# Substitutions in a nanobody against tRNA 2-thiouridine synthesizing protein A

The target is tRNA 2-thiouridine synthesizing protein A from Hyphomicrobiales.

Target sequence: MAVKRRMAALLPVAGQGAYDTGMKTIPLDLRGLKCPLPVLRVRKALGEAAAGSLLVVECTDPLTSIDLPNLIRETGDAIESRPGEGPVLVFHIRKTASADPREPTP

Starting nanobody, numbered sequentially along the chain, as is the target: QVQLQESGGGLEQAGDSLRLSCAASGLTVSSYDMGWFRQAPGKEREFVAYIEAKGGRTYYTNSVKGRFTISRDNAKNTVYLQMNSLKPEDTAVYYCARESPSRRPSNEFDFDYWGQGTQVTVSS

A model of the two together, with the target as the first chain:
């Protein structure tokens, strides 16, 4: 017995499994998810994203204002903007230039 | 053919421990993210615990943090939920589920297989 639950992002990433050539904007609609689920999805997306990609993350759980910055501090990626006011919290998160998020530069 | 089967549920007293198992047949769990969910009567199914295939990182809903532990035994094709310090609020049918691999960013979880569930009842 298999049960699937999907709420698709309707924007396909360019090409089926093709080139991941960098600098994409990747929408993540995480509204309605409670922590820790937004952290889990953002971490997965960062692990798959090419360096330079921008994640545009929409959340409604107020704990994301604590949990997502903590995640990004851990991964070494960057938050380029944090949510303003409103019921939807929008984060802009940049995947850093190398697949190695180590804090020192070579 | 292909299924996830939970077992190990039962009637417990508050403060007891219980381990649930989720054995897979006809499918593997070793390279897949796996989750546990639960549903109490009259309530929506809720997330309990999740384990990533790569790295084994785990996640828990706040109400079970520190009490429940998800783990896997790839040699036995089985996922576990160790439930310590049980409370009456933990009474529910517990389901395990396998998330399909994503080929691209996804805005939602995509669990392709679910077990039939095992009942856990905790009396005070």
């Amino acid at each position: 017995m298999a049960v699937k639950r999907r709420m698709a992002a309707l924007l396909p990433v360019a090409g089926q499994g093709a080139y991941d050539t960098g600098m994409k904007t990747i929408p993540l609609d995480l509204r309605g998810l409670k922590c820790p689920l937004p952290v889990l999805r953002v971490r997965k997306a960062l692990g798959e994203a090419a360096a330079g990609s921008l994640l545009v993350v929409e959340c409604t759980d107020p704990l994301t204002s604590i949990d997502l910055p903590n995640l990004i501090r851990e991964t070494g990626d960057a938050i380029e903007s944090r949510p303003g006011e409103g019921p939807v919290l929008v984060f802009h998160i940049r995947k850093t230039a190398s697949a190695d998020p180590r804090e020192p530069t070579p | 053919q292909v299924q996830l089967q939970e077992s190990g549920g039962g009637l417990e007293q508050a403060g007891d421990s219980l381990r649930l198992s989720c054995a897979a047949s006809g499918l593997t769990v070793s390279s897949y993210d796996m989750g546990w969910f639960r549903q109490a009567p009259g309530k929506e199914r809720e997330f309990v615990a999740y384990i990533e295939a790569k790295g084994g990182r785990t996640y828990y809903t706040n109400s079970v943090k520190g009490r429940f532990t998800i783990s896997r035994d790839n040699a036995k094709n089985t996922v576990y939920l160790q439930m310590n310090s049980l409370k009456p609020e933990d009474t529910a049918v517990y389901y395990c589920a396998r998330e399909s691999p994503s080929r691209r960013p996804s805005n939602e979880f995509d669990f392709d297989y679910w077990g039939q569930g095992t009942q856990v009842t905790v009396s005070s």

Every structure and binding outcome here comes from computation rather than experiment.

## Y59->P and F109->M

What Y59->P and F109->M do to predicted binding is weaken it severely. The comparison is with the template, the best design so far, which here is the starting nanobody. Its Y59, in CDR2, lies against target P36 and L40 and hydrogen-bonds to R43, while its F109, in CDR3, touches L33, L37, L40 and R41. Proline cannot supply that hydrogen bond, and methionine replaces a rigid ring with a flexible chain. Either could matter, but the mutant has no reliable pose to inspect.

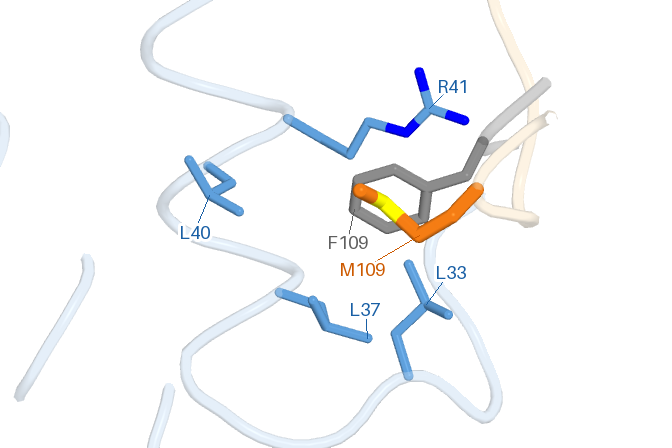
F109->M beside target L33, L37, L40 and R41, with the old side chain gray, the new one orange and the target's residues blue. Dashes in these pictures mark polar contacts in a single prediction; the text follows the consensus of the predictions, so the two can differ.

## Y59->H and Y113->F

Honestly, the mutant with Y59->H and Y113->F looks like a long step backward in predicted binding. The binder's Y113, in CDR3, has no lasting contact with the target, so suspicion falls on position 59. Histidine is aromatic and polar, but may be too short to reach target R43 as tyrosine does. The placement of this mutant is too uncertain to check that.

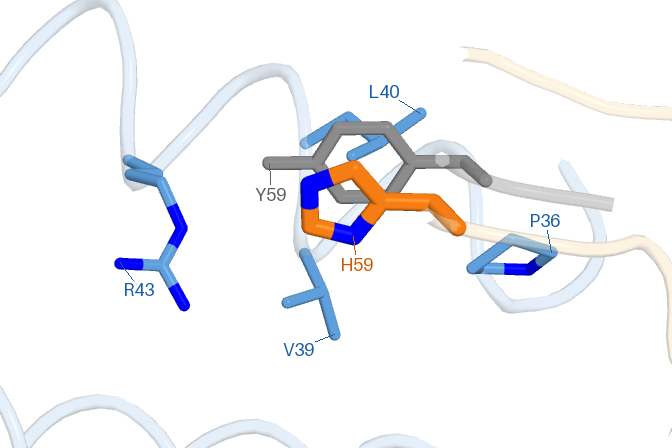
Y59->H with target P36, V39, L40 and R43.

## Y50->I and F109->I

With the template as the baseline, Y50->I and F109->I lower predicted affinity. Both original rings, CDR2's Y50 and CDR3's F109, rest on target L40. Isoleucine is hydrophobic, but its branched shape may cover this helical surface less well. No dependable pose emerges, and the two effects cannot be separated.

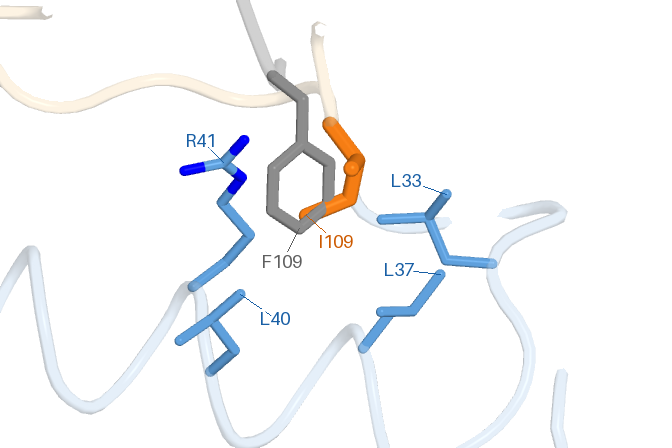
F109->I with target L33, L37, L40 and R41.

## Y50->P and F111->W

Y50->P and F111->W leave the nanobody a much weaker binder in the prediction, which yields no trustworthy complex. Proline removes the ring that meets target L40 and may distort the start of CDR2. The binder's F111 makes no persistent target contact, although a bulkier tryptophan could disturb CDR3 from within.

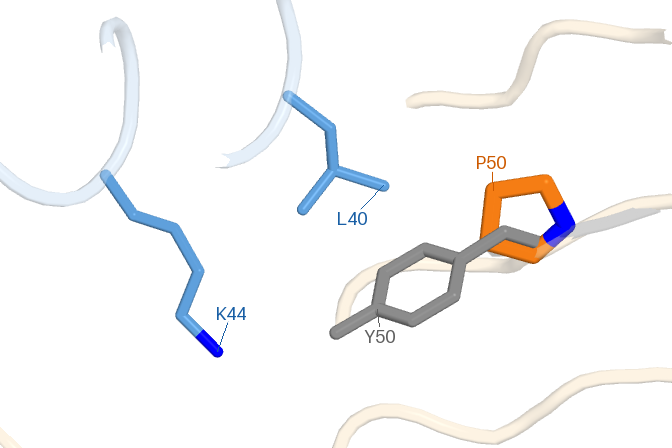
Y50->P laid onto the template's pose, with target L40 and K44.

## D33->N, D110->R and D112->K

What the D33->N, D110->R and D112->K variant does to predicted binding, relative to the template, is reduce it. The binder's D33, in CDR1, forms a salt bridge with target K44, which neutral asparagine cannot preserve. The two CDR3 aspartates have no stable target contacts, but reversing their charges makes the loop more positive near target R41 and K44. Poorer charge complementarity is a plausible cause, though the pose is unresolved.

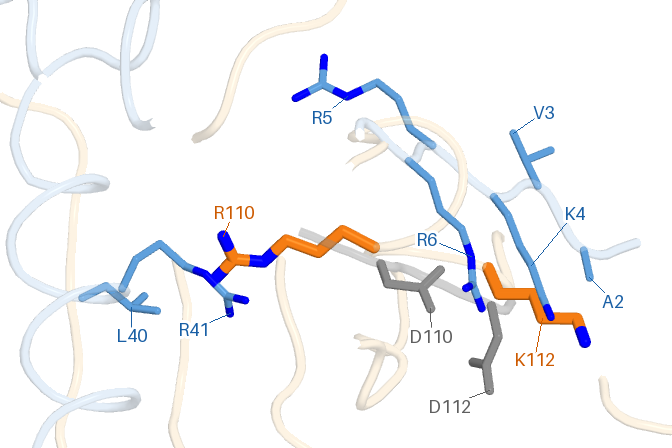
D110->R and D112->K laid onto the template's pose, with target A2, V3, K4, R5, R6, L40 and R41.

## D33->S and E99->D

What D33->S and E99->D do to modelled binding is weaken it. In the template, D33 pairs with target K44, and E99 of CDR3 bridges to both R41 and K44. The mutant removes one carboxylate and shortens the other side chain, and it cannot be placed with confidence. Two acids may suit this basic patch better than one.

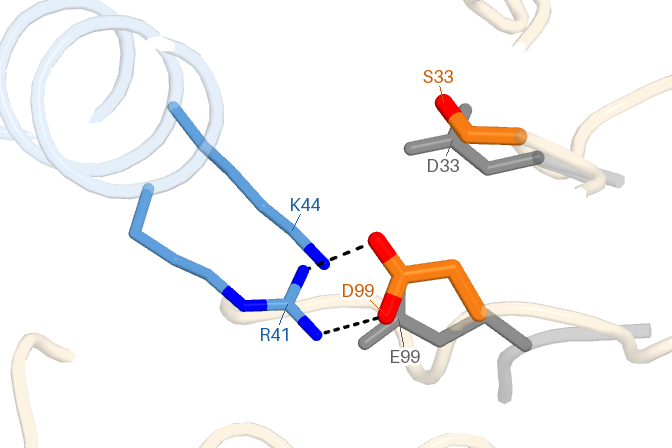
E99->D and D33->S with target R41 and K44.

## S106->I and Y113->P

Honestly, the mutant with S106->I and Y113->P looks like a wash for predicted binding. The binder's S106 only grazes target R41, and isoleucine finds no regular partner there. Position 113 stays out of steady contact as either tyrosine or proline. The pose moves, but these CDR3 positions seem to contribute little, and the template is unchanged.

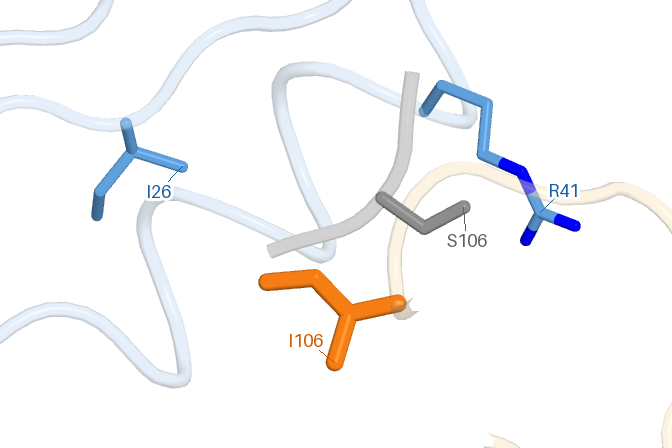
S106->I with target I26 and R41.

## G55->Y, R103->I and F109->P

With the template as the baseline, G55->Y, R103->I and F109->P raise predicted affinity. The binder shifts, and Y55 of CDR2, where glycine had no steady contact, lies against D100, R102, E103 and P104 in a loop near the target's C terminus. A broad ring is well suited to such an extended surface. Nearby, the binder's E52 now touches target R102, and its K54 forms a salt bridge with target D100, though close to the like charge of R102.

In CDR3, position 103 has no consistent contact before or after. P109 keeps target L33 and R41 but gives up L37 and L40, and the binder's E108 loses a backbone hydrogen bond to R41. The new CDR2 contacts probably outweigh these losses, although no substitution is tested alone. All three enter the template.

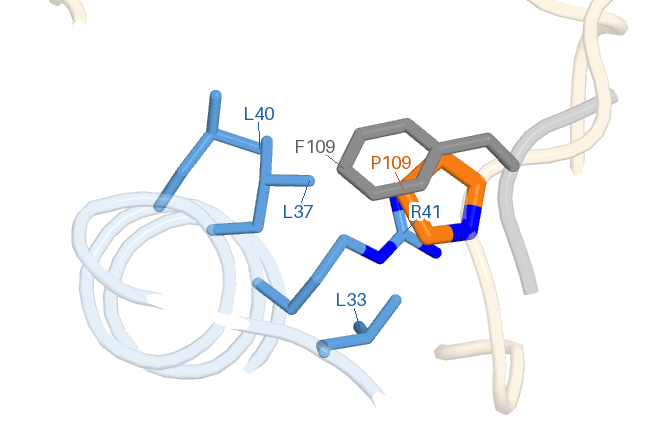
F109->P with target L33, L37, L40 and R41.

## Y55->K, P105->Y and P109->V

Y55->K, P105->Y and P109->V leave the nanobody a far weaker predicted binder, without a credible pose. Lysine removes the ring lying on the target's C-terminal loop and may bring positive charge near target R102. In CDR3, P105 had brushed target P27 and L28, and P109 had touched L33 and R41. Replacing both prolines may also loosen that loop.

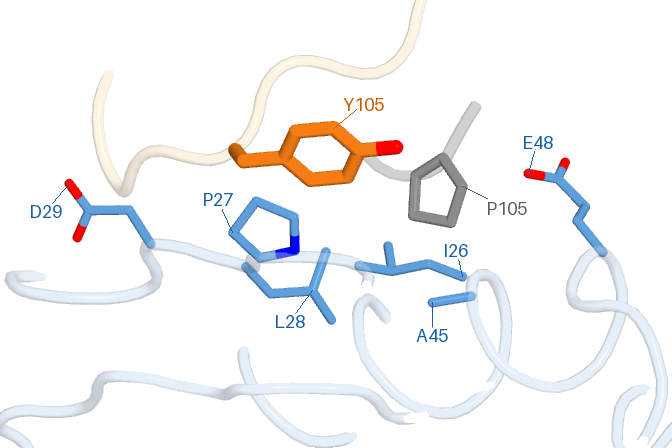
P105->Y laid onto the template's pose, with target I26, P27, L28, D29, A45 and E48.

## R57->W and P109->F

What the R57->W and P109->F variant does to predicted binding, relative to the template, is reduce it sharply. The binder's R57, in CDR2, sits against target R43 despite their shared charge, and hydrogen-bonds to the backbone of target P101, R102 and E103. Tryptophan keeps the R43 contact but none of those bonds. The pose shifts, and the binder's K54 loses its salt bridge to target D100. F109 trades target L33 for L37 and L40 while keeping R41, so the weakened hold on the C-terminal loop looks the likelier cause.

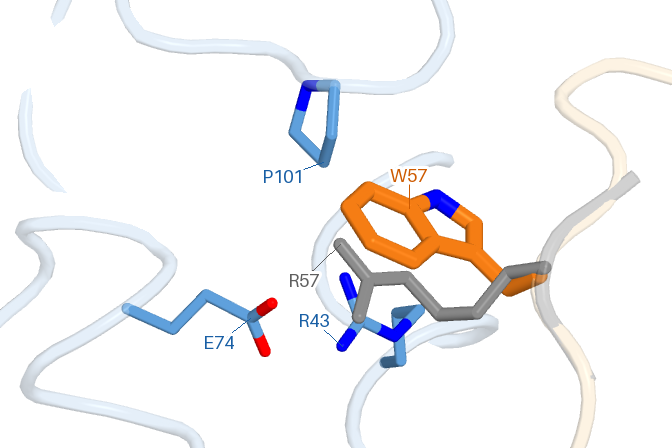
R57->W with target R43, E74 and P101, the template laid onto the mutant's pose.

## E99->D and P109->F

What E99->D and P109->F do to predicted binding is strengthen it. D99 keeps both salt bridges, to target R41 and K44. The binder's S100 gains a backbone hydrogen bond to K44, and its I103 settles against the helical residues A45 and E48. The shorter acid may draw this part of CDR3 closer to the target.

F109 loses proline's contacts with target L33 and R41 and makes no steady ones of its own. Each substitution has also appeared in a poorer mutant, which suggests that D33->S and R57->W were the liabilities there, although the surrounding sequences differ. Both substitutions are carried forward.

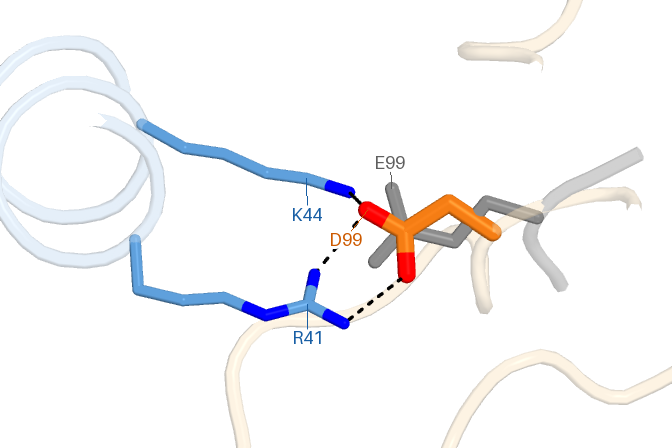
E99->D with target R41 and K44.

## Y59->L, I103->W and P105->H

Honestly, the mutant with Y59->L, I103->W and P105->H looks like a major step backward in computed affinity. L59 still touches target P36 and L40 but cannot hydrogen-bond to R43. In a shifted pose, W103 leaves target A45 and E48 for I26, while H105 meets L11 where proline had skimmed P27 and D29. The binder's E52 exchanges its contact with target R102 for a salt bridge to R43, and its Y55 loses target D100. The larger CDR3 side chains may not fit the earlier arrangement, and their new contacts apparently do not compensate.

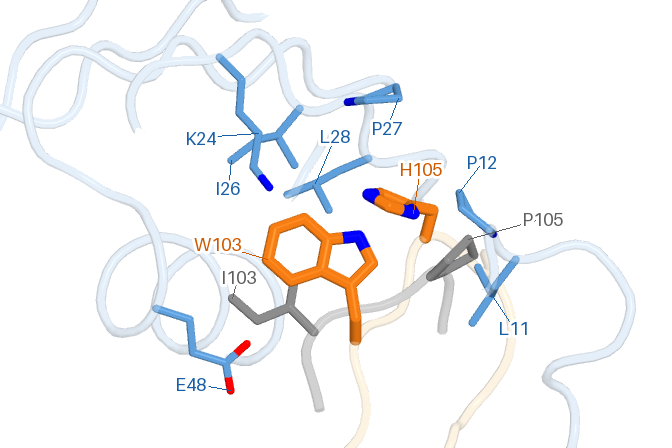
I103->W and P105->H with target L11, P12, K24, I26, P27, L28 and E48, the template laid onto the mutant's pose.

## E52->D and D110->E

With the template as the baseline, E52->D and D110->E lower predicted affinity steeply, even though both conserve charge. The binder's position 110 only brushes target R41 with either acid. In CDR2, however, D52 no longer reaches target R102, and the nearby Y55 loses target D100 and P104. Glutamate's extra methylene may help seat CDR2 against this loop.

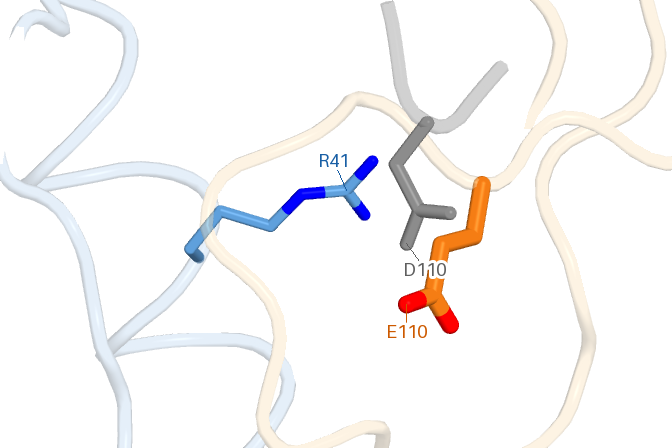
D110->E with target R41.

## E52->V and P101->R

E52->V and P101->R leave the nanobody a much poorer binder in the model, with no settled pose. Valine lacks both the reach and the charge of the glutamate that meets target R102. The binder's P101 only just touches target E48, and although arginine could in principle pair with that acid, it also removes a constraint on CDR3. The result is consistent with a preference for glutamate at 52, but does not isolate it.

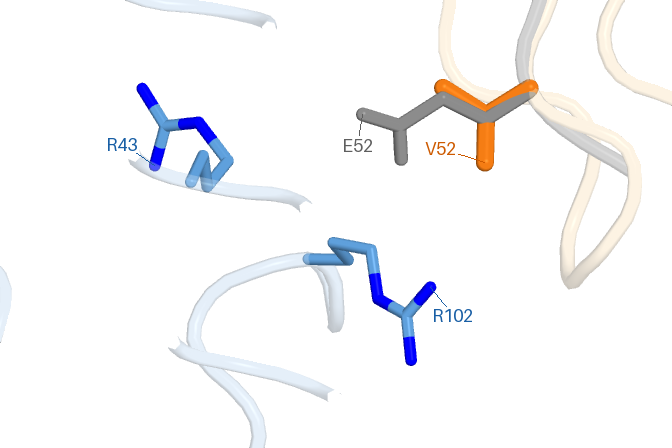
E52->V laid onto the template's pose, with target R43 and R102.

## Y55->D and F111->I

What the Y55->D and F111->I variant does to expected binding, relative to the template, is reduce it greatly. D55 abandons the target's C-terminal loop for a salt bridge with R43, and I111 loses phenylalanine's faint touch on target R41. As the pose shifts, the binder's E52 also pairs with R43, its R57 pairs with E74, and its P105 makes a backbone hydrogen bond with D29.

Against these gains, the binder's E52 loses target R102, Y59 loses its hydrogen bond to R43, and D99 loses its bridge to R41. New salt bridges seem to be poor compensation for the ring's packing and the contacts displaced.

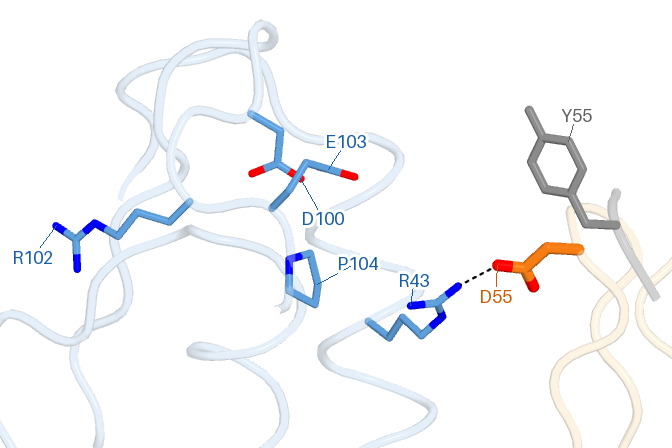
Y55->D with target R43, D100, R102, E103 and P104.

## D33->N and D99->S

What D33->N and D99->S do to predicted binding is weaken it drastically. Together they remove the carboxylates that pair with target K44 and, in the case of D99, with R41. No convincing complex remains. Neutral polar side chains appear unable to stand in for these charges.

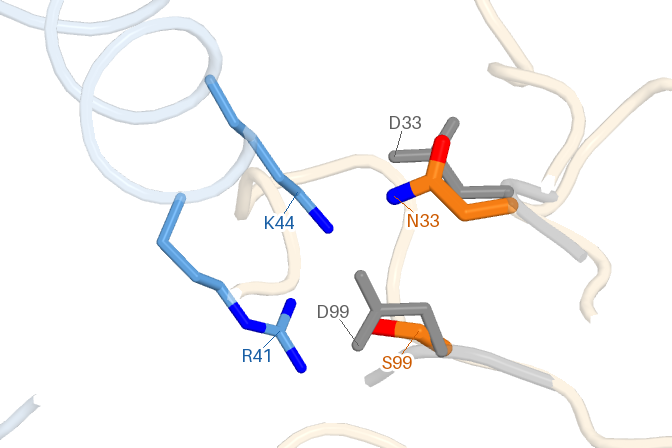
D99->S and D33->N laid onto the template's pose, with target R41 and K44.

## E108->V and F109->R

Honestly, the mutant with E108->V and F109->R looks like an improvement in predicted binding. Neither CDR3 position holds a steady contact in the template. V108 now nestles against target L28, L30 and R41, with a backbone hydrogen bond to R41; a small hydrophobic side chain plausibly suits the two leucines better than an acid. R109 lies along target D29 and L33, forms a salt bridge with D29, and hydrogen-bonds to the backbone of R31 despite that residue's nearby positive charge.

The binder's D110 also gains a backbone hydrogen bond to target R41. Its I103 adds contact with R41 and exchanges packing on E48 for a backbone hydrogen bond. The gain belongs to the pair, and both substitutions join the template.

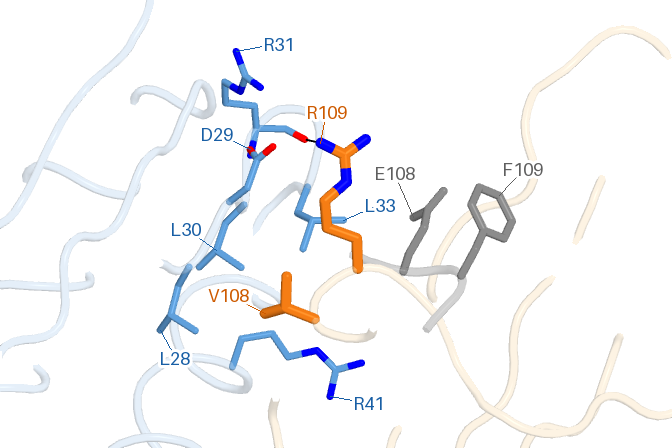
F109->R and E108->V with target L28, D29, L30, R31, L33 and R41, the template laid onto the mutant's pose.

## Y59->L and S102->D

With the template as the baseline, Y59->L and S102->D lower predicted affinity by a wide margin. Leucine again keeps target P36 and L40 but forfeits the hydrogen bond to R43. The binder's S102 lightly touches target K44 and E48, whereas aspartate grazes only E48, a like charge. The binder's I103 regains packing on E48, but V108 loses target L30. The missing hydrogen bond and the neighboring acids may both contribute.

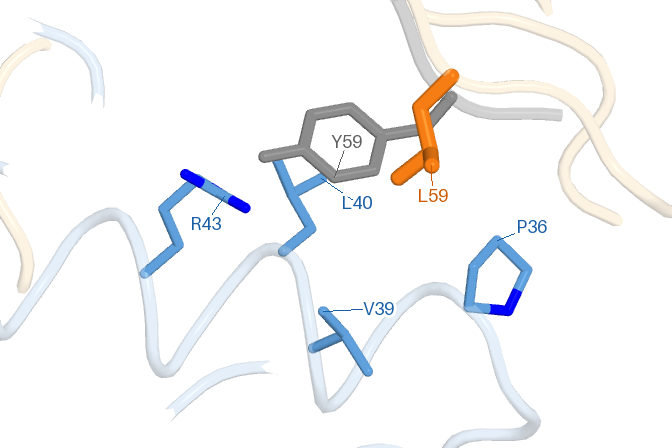
Y59->L with target P36, V39, L40 and R43.

## The resulting design

The best design carries G55->Y, E99->D, R103->I, E108->V and F109->R. It is predicted to bind far better than the starting nanobody, with a confidently modelled interface.

Final sequence: QVQLQESGGGLEQAGDSLRLSCAASGLTVSSYDMGWFRQAPGKEREFVAYIEAKYGRTYYTNSVKGRFTISRDNAKNTVYLQMNSLKPEDTAVYYCARDSPSIRPSNVRDFDYWGQGTQVTVSS

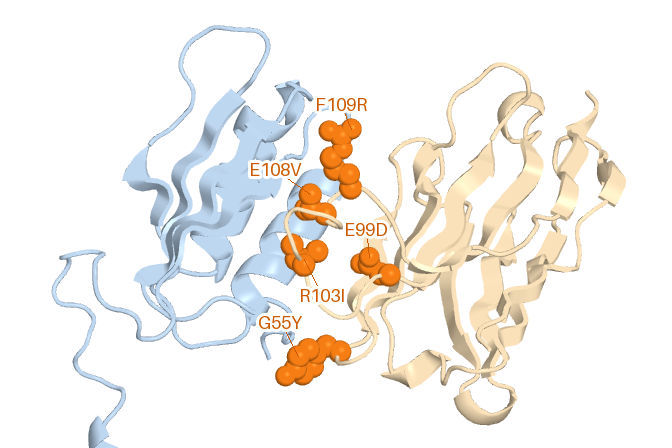
The whole final complex, with the target pale blue, the binder pale orange and the side chains that differ from the start as orange spheres.

## What the target asks of a binder

At the target's helical surface, the predictions favor aromatic rings and acids. The binder's framework F47, together with Y50 and Y59, covers target P36, L37 and L40, and Y59 adds a hydrogen bond to R43. Aspartates at binder positions 33 and 99 pair with target K44, and D99 also pairs with R41.

On one flank, the predictions favor tyrosine at binder position 55 and glutamate at 52 against the target's C-terminal loop, with R57 retained beside target R43. On the other, they favor CDR3 with isoleucine at 103 against target A45, valine at 108 against L28 and L30, and arginine at 109 against D29. The worth of a side chain at 109 seems to depend on its neighbors and the pose.

The predictions disfavor replacing Y50, Y59 or R57, neutralizing the acids at 33 and 99, shortening E52, putting a charge at 55, and crowding 103 and 105 with large rings. Each of these lessons comes from mutants with several substitutions, so the evidence is strongest where it recurs, as at binder positions 59 and 33.